Designing a nanobody against TonB

The target is the energy transducer TonB from Pseudacidovorax.

Target sequence: MKKLPAFLTLCFIFATGCATQHDTSKPTVIRSTPCPVAYPAEARANRWEGSALVSVLVESDGSVSEALIARSSGYEPLDQEALRLAKCMRYKPASDHGASRAAWMELPFKFLLAR

Starting nanobody, numbered sequentially along the chain: QVQLVESGGGLVQAGGSLRLSCAVSGRTSDILPAGWFRQAPGKEREFVATIDWIDGDTLYADSVKGRFTISRDTAKNMVFLQMNSLKIEDTALYYCAVAPFLGFLDPSDERFYDYWGQGTQVTVSS

Backbone model:
């Protein structure tokens, strides 16, 4: 009879959350990247405020290959600034069992003027 | 959906210390920023401290600077507030808050925070 060593090793690896169970993550934003935020002049002059939702495709190397307005703020200048910021920021890519992979993420932007 | 649960409040004598904890559940992404606000009876809710989830940069209200320390544990999705040298005027209901929004974020402006806990009471007695 033998043998059990391979099975015990495999079971232990599976039981301790073999890679399929412990190592999946979504893309995340690396905020340390300097992306100066510029409230658009037209929006500031008209006191436009709002929220925009941007979808970005974060590639396995962390770059952004697509960025789309998923929900508009109602004001084109705010939406364009949200797109600019989304493309400017750096991202940690999604991970699946230690391997980076491309994945979409949604980024909400909120534009509020000081009172 | 994100839920926040504060704990660690209680009654403490002036000059004492408390550590507040905030457990964040229902999210797996980085949420920036995370912070603490407080509301004393009859007053508006006010900013206490905030921490950037990724960089760990902190901002404090002038009234607590040097006495309070905000920190985080990103692996456990926890935010903490260490409160030292407590004063009677620190008595308030303390809220944890998280802003999943990016953009023109003023971390001291509560309008940027979309997710709030129900609060934990801190009472400082003489």
């Amino acid at each position: 009879m033998k043998k059990l060593p391979a099975f015990l090793t495999l079971c232990f690896i599976f039981a301790t959350g073999c890679a399929t169970q412990h190592d999946t993550s979504k893309p995340t934003v690396i905020r340390s990247t300097p992306c100066p935020v510029a409230y658009p002049a037209e929006a500031r002059a008209n006191r436009w405020e709002g929220s925009a939702l941007v979808s970005v495709l974060v590639e396995s190397d962390g770059s952004v290959s697509e960025a789309l307005i998923a929900r508009s703020s109602g004001y084109e200048p705010l939406d364009q600034e949200a797109l600019r910021l989304a493309k400017c920021m750096r991202y940690k890519p999604a991970s699946d069992h230690g391997a980076s992979r491309a994945a979409w993420m949604e980024l909400p932007f909120k534009f509020l003027l000081a009172r | 959906q994100v839920q926040l649960v504060e704990s660690g409040g209680g009654l403490v004598q002036a000059g004492g210390s408390l550590r507040l904890s905030c457990a964040v559940s229902g999210r797996t992404s980085d949420i920036l920023p995370a912070g603490w606000f407080r509301q004393a009876p009859g007053k508006e809710r006010e900013f206490v401290a905030t921490i950037d989830w990724i960089d760990g940069d902190t901002l404090y209200a002038d009234s607590v600077k040097g006495r309070f320390t905000i920190s985080r544990d990103t692996a456990k999705n926890m935010v903490f507030l260490q409160m030292n040298s407590l004063k009677i005027e620190d008595t308030a209901l303390y809220y944890c808050a998280v802003a999943p929004f990016l953009g023109f974020l003023d971390p001291s402006d509560e309008r940027f925070y979309d997710y709030w806990g129900q609060g934990t009471q801190v009472t400082v007695s003489s």

All structures and binding outcomes here are predictions from modeled complexes, not measurements.

Step 1. What follows from F to V at position 112, in the binder's CDR3? Prediction: computed binding is essentially unchanged, and the starting sequence remains the working design. F112 lay against target K110 and L112. Valine gives up those contacts but makes a backbone hydrogen bond to K110, which binder L105 now also touches. The ring appears dispensable.

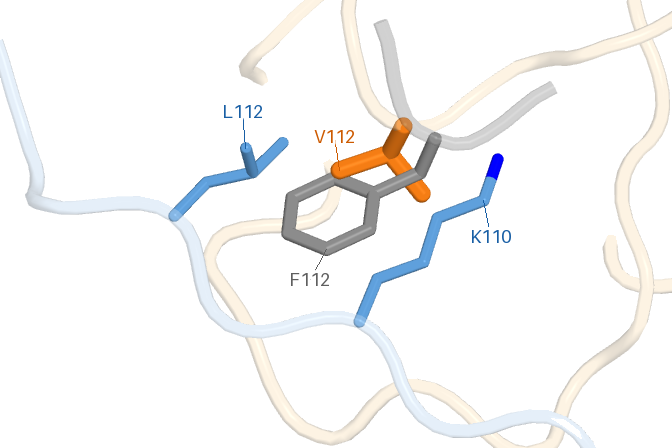
F to V at position 112 beside target K110 and L112, with the old side chain gray, the new one orange and target residues blue. These views use one predicted model apiece and draw its polar contacts as dashes; some don't hold up in repeat predictions, and the text doesn't count them.

Step 2. What about D to E at position 52 in CDR2, with R to Q at 111 and D to I at 114 in CDR3? Prediction: the variant underperforms in silico and is dropped. Binder D52 and D114 formed salt bridges with target R31 and K110, while binder R111 hydrogen-bonded to target K110 and L113 and rested on L112. The variant cannot be placed reliably. Losing charged side chains may matter, but no single edit can be blamed.

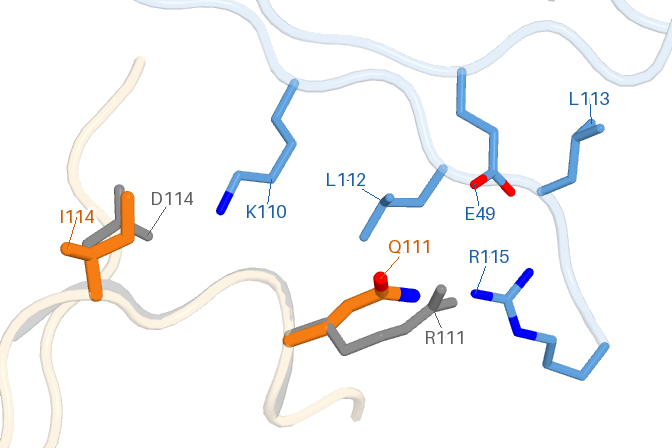
R to Q at 111 and D to I at 114, overlaid on the earlier pose, near target E49, K110, L112 and R115.

Step 3. How does D to H at position 55 in CDR2 fare with R to W at 111? Prediction: predicted affinity is lower, so neither edit is kept. Binder D55 only grazed target R31, whereas R111 held several contacts. The modeled placement is again uncertain. Both variants lacking R111 lose ground, which hints that a long, flexible hydrogen-bond donor suits this spot.

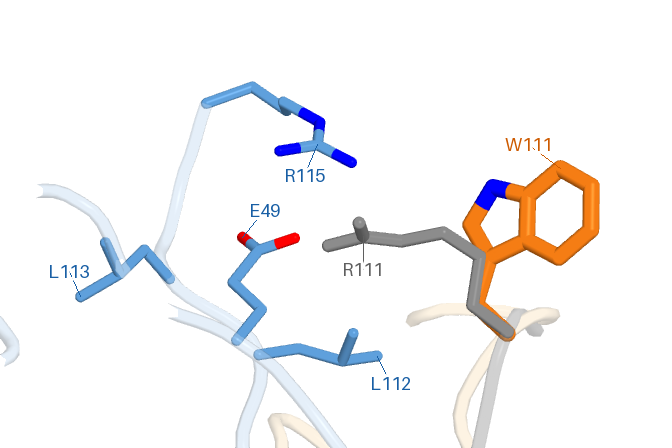
R to W at 111, overlaid on the earlier pose, near target E49, L112, L113 and R115.

Step 4. What happens in CDR3 with L to V at position 102, F to V at 104 and L to G at 105? Prediction: computed binding goes up, and this becomes the working design. Binder V102 loses leucine's contact with target L107 but retains M89, F109 and the backbone hydrogen bonds to P108 and K110. Binder V104 still meets target V37 and Y39, and adds F111 and backbone hydrogen bonds to K110 and L112. Binder G105 brushes target L112, where leucine had no lasting contact.

The nanobody also repositions, bringing its I31 against target V29 and its F112 away from target K110. Valine favors extended backbones, so the loop may pair better with the target's strand, though the three edits share the credit.

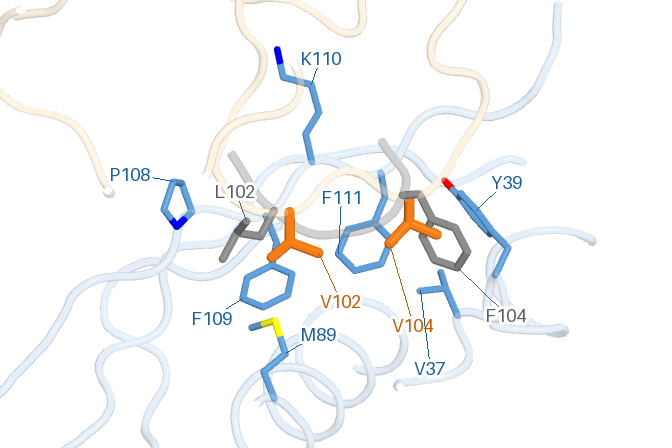
F to V at 104 and L to V at 102, with target V37, Y39, M89 and P108 through F111.

Step 5. What comes of V to W at position 104, G to M at 105 and D to Y at 114? Prediction: the variant is predicted to bind much worse and is discarded. Binder V104 paired with the target's strand, G105 lay near target L112, and D114 bridged to target K110. No dependable arrangement emerges with the replacements. Crowding and the lost negative charge are both plausible causes.

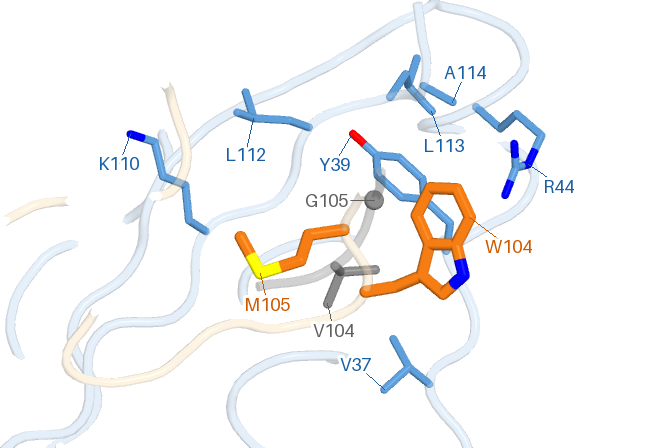
V to W at 104 and G to M at 105, near target V37, Y39, K110 and L112.

Step 6. Does Y to E at position 113, in CDR3, make a difference? Prediction: computed binding holds level, and the working design stands. Neither side chain engages the target consistently, which probably explains why such different chemistry is tolerated.

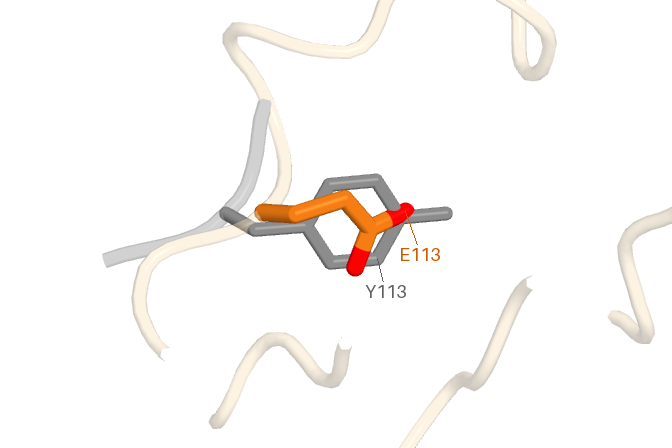
Y to E at 113, with no target residue near enough to draw.

Step 7. What does G to T at position 103, in CDR3, do? Prediction: the variant outperforms the working design in silico and replaces it. Glycine scarcely reached target K110, whereas threonine rests against it. Its branched side chain may also steady the extended backbone between binder V102 and V104. Elsewhere, binder R72 leaves target R31 while binder R27 approaches target K26, trading one pair of positive charges for another.

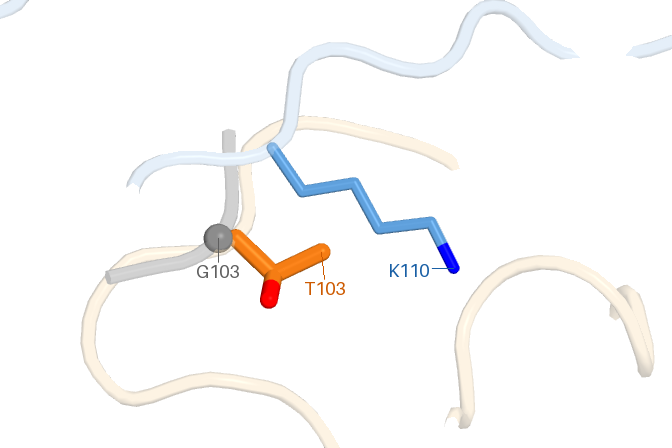
G to T at 103 beside target K110.

Step 8. What is the effect in CDR1 of L to F at position 32 and P to A at 33? Prediction: predicted affinity is much higher, and both edits are carried forward. Neither original residue held a contact. Binder F32 now reaches target V29 and L107, hydrophobic strand residues well suited to a ring, while A33 stays out of contact.

As the nanobody resettles, its I54 gains target V29 and its F101 gains target K110. Binder P100 loses target P108 and K110, and binder R27 leaves target K26. The ring is the likelier contributor, but removing proline may help it get there.

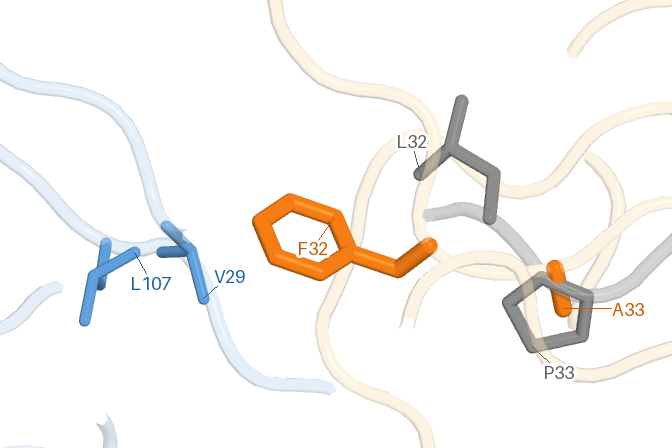
L to F at 32 and P to A at 33, with target V29 and L107.

Step 9. How does P to V at position 100, in CDR3, turn out? Prediction: computed binding rises, so V100 joins the working design. Both residues only skim target P108, but binder T103 gains contact with target L112. The benefit is probably indirect, perhaps from releasing proline's constraint on the backbone.

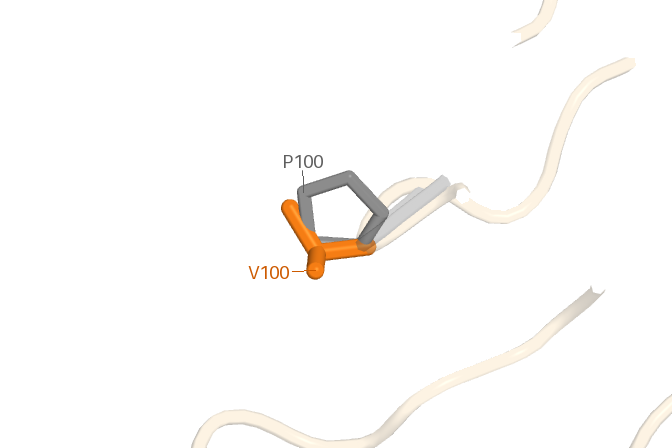
P to V at 100, with no target residue near enough to draw.

Step 10. And V to T at position 100? Prediction: predicted affinity is about the same, and valine stays. Threonine also just skims target P108, while binder D55 gains a hydrogen bond to the backbone of target T33. Similarly shaped polar and nonpolar residues both serve, consistent with a role in loop shape.

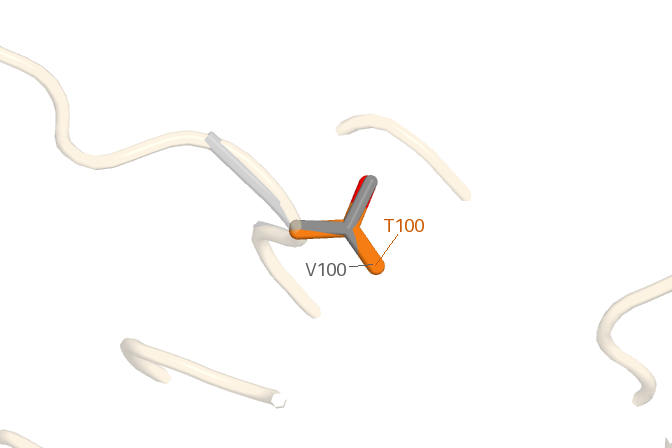
V to T at 100, with no target residue near enough to draw.

Step 11. What results from G to Y at position 105 and D to E at 109, both in CDR3? Prediction: computed binding falls sharply, and the edits are set aside. Glycine only brushed target L112. Tyrosine lies along target L112, L113 and A114, hydrogen-bonding to the backbone of the last two. However, binder E109 loses the salt bridge D109 made with target R115, and the binder's I54, D55 and T103 lose target I30, S32 and L112, respectively. New contacts in one place apparently do not repay losses across the interface.

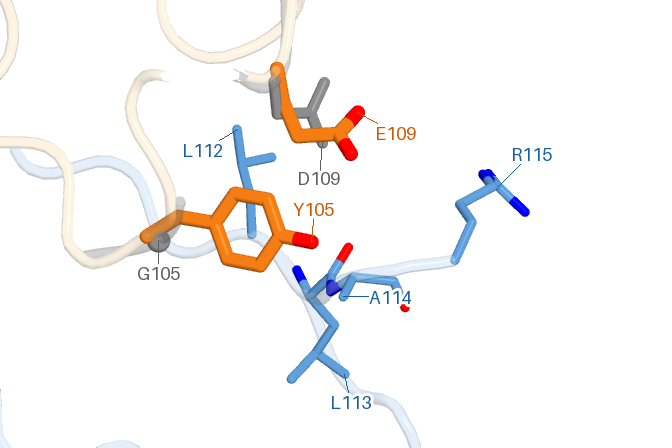
G to Y at 105 and D to E at 109, with target L112 through R115.

Step 12. What does D to E at position 52 do alone? Prediction: the variant is predicted to bind worse, so D52 is retained. By now the aspartate only grazes target S32, and glutamate grazes T33 instead. Binder I54 loses target R31 and binder T103 loses target L112, although binder D55 gains a hydrogen bond to target T33. The charge is the same, so the extra length may disturb the fit.

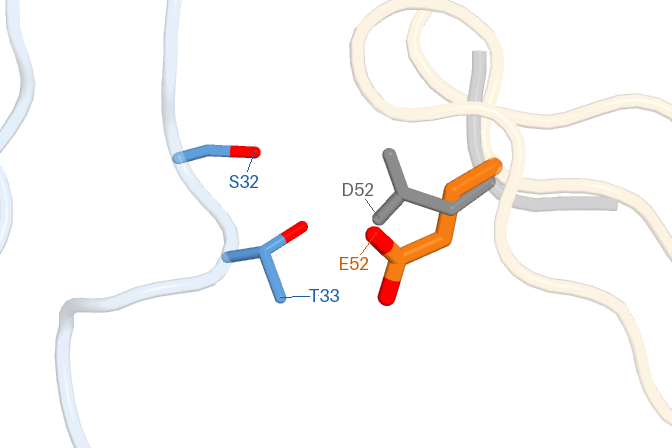
D to E at 52 near target S32 and T33.

Step 13. What about F to M at position 101, D to S at 109 and D to H at 114, all in CDR3? Prediction: the variant underperforms by a wide margin in silico and is not kept. Binder M101 keeps target P108 and K110 but misses F109, which the ring reached. Binder S109 and H114 forfeit the salt bridges to target R115 and K110. Any of these losses could contribute.

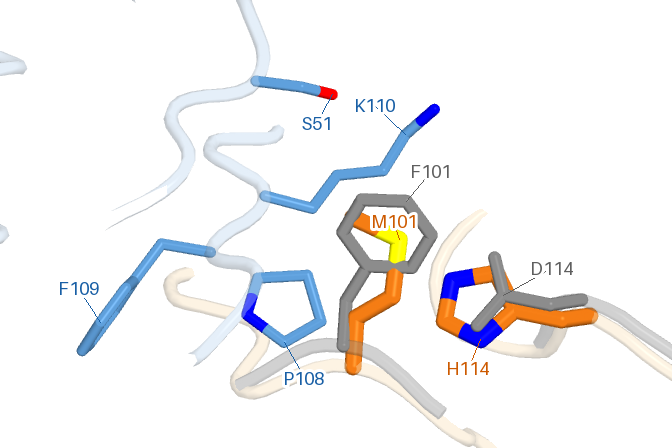
F to M at 101 and D to H at 114, with target S51, P108, F109 and K110.

Step 14. How does D to H at position 55 fare with Y to F at 113? Prediction: computed binding hardly moves, and the working design is unchanged. Binder D55 hydrogen-bonded to target S32. Histidine bonds to that residue's backbone and touches target P34, while binder I54 loses target I30. Either ring at binder position 113 only brushes target K110. This tolerance points toward tryptophan as the problem in step 3, although the design has changed since.

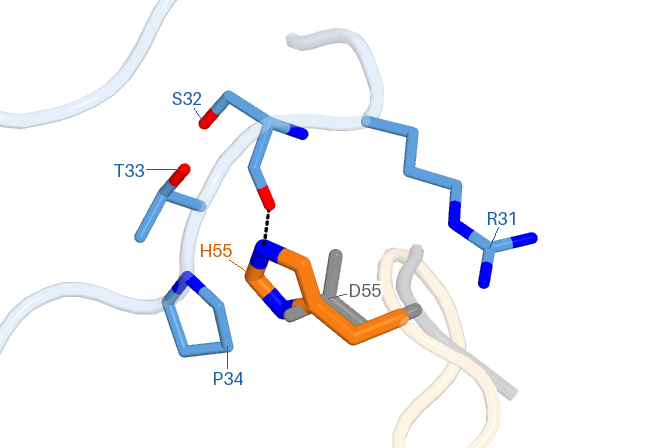
D to H at 55 beside target R31 through P34.

Step 15. What happens with F to V at position 32? Prediction: predicted affinity is far lower, so F32 remains. The ring rested on target V29, which valine does not reach. Binder D55 also loses its bond to target S32, and binder F101 loses target F109. Since leucine made no lasting contact either, size and shape seem to matter beyond hydrophobicity alone.

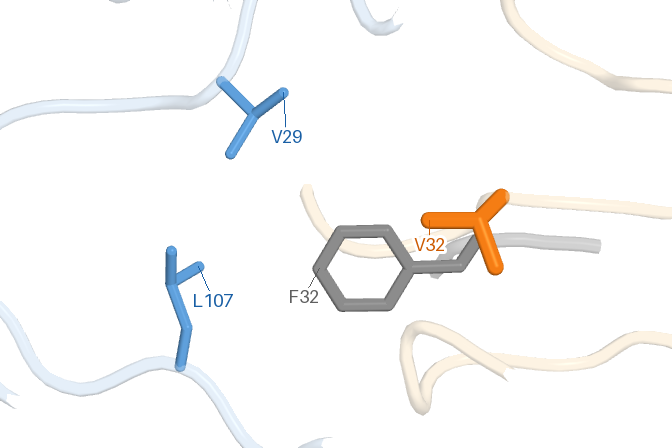
F to V at 32 near target V29 and L107.

The best design overall comes from step 9 and carries the edits of steps 4, 7, 8 and 9. It is predicted to bind far better than the start, with a confidently modeled interface.

Final sequence: QVQLVESGGGLVQAGGSLRLSCAVSGRTSDIFAAGWFRQAPGKEREFVATIDWIDGDTLYADSVKGRFTISRDTAKNMVFLQMNSLKIEDTALYYCAVAVFVTVGDPSDERFYDYWGQGTQVTVSS

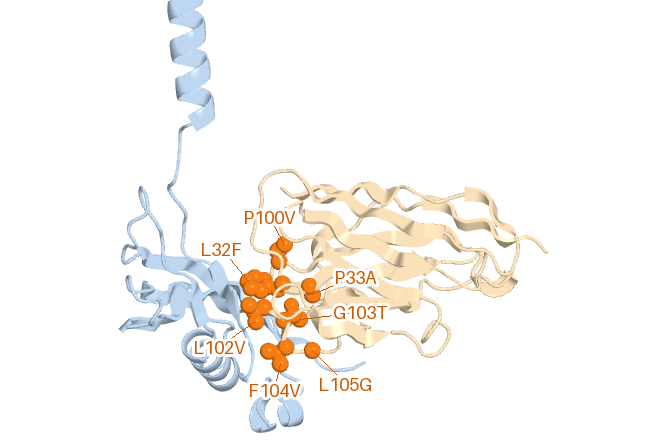
The whole final complex, with the target pale blue, the binder pale orange and side chains that differ from the start as orange spheres.

For this target, the predictions favor a CDR3 that pairs its backbone with target P108 through L112, using compact, branched residues at binder positions 102 to 104. Binder V102 covers target M89 and F109, T103 meets K110 and L112, and V104 covers V37, Y39 and F111. Binder F101 adds a ring beside them. A second hydrophobic patch, around target V29, favors binder F32, with I54 alongside.

The modeled salt bridges join binder D109, R111 and D114 to target R115, E49 and K110, respectively. Every variant altering one of these lost ground, though always alongside other edits, and the same caveat applies to putting bulk back at binder positions 104 and 105. Single edits argue more directly against valine at 32, glutamate at 52, proline at 100 and glycine at 103. Binder positions 55, 112 and 113 appear tolerant of the substitutions tried.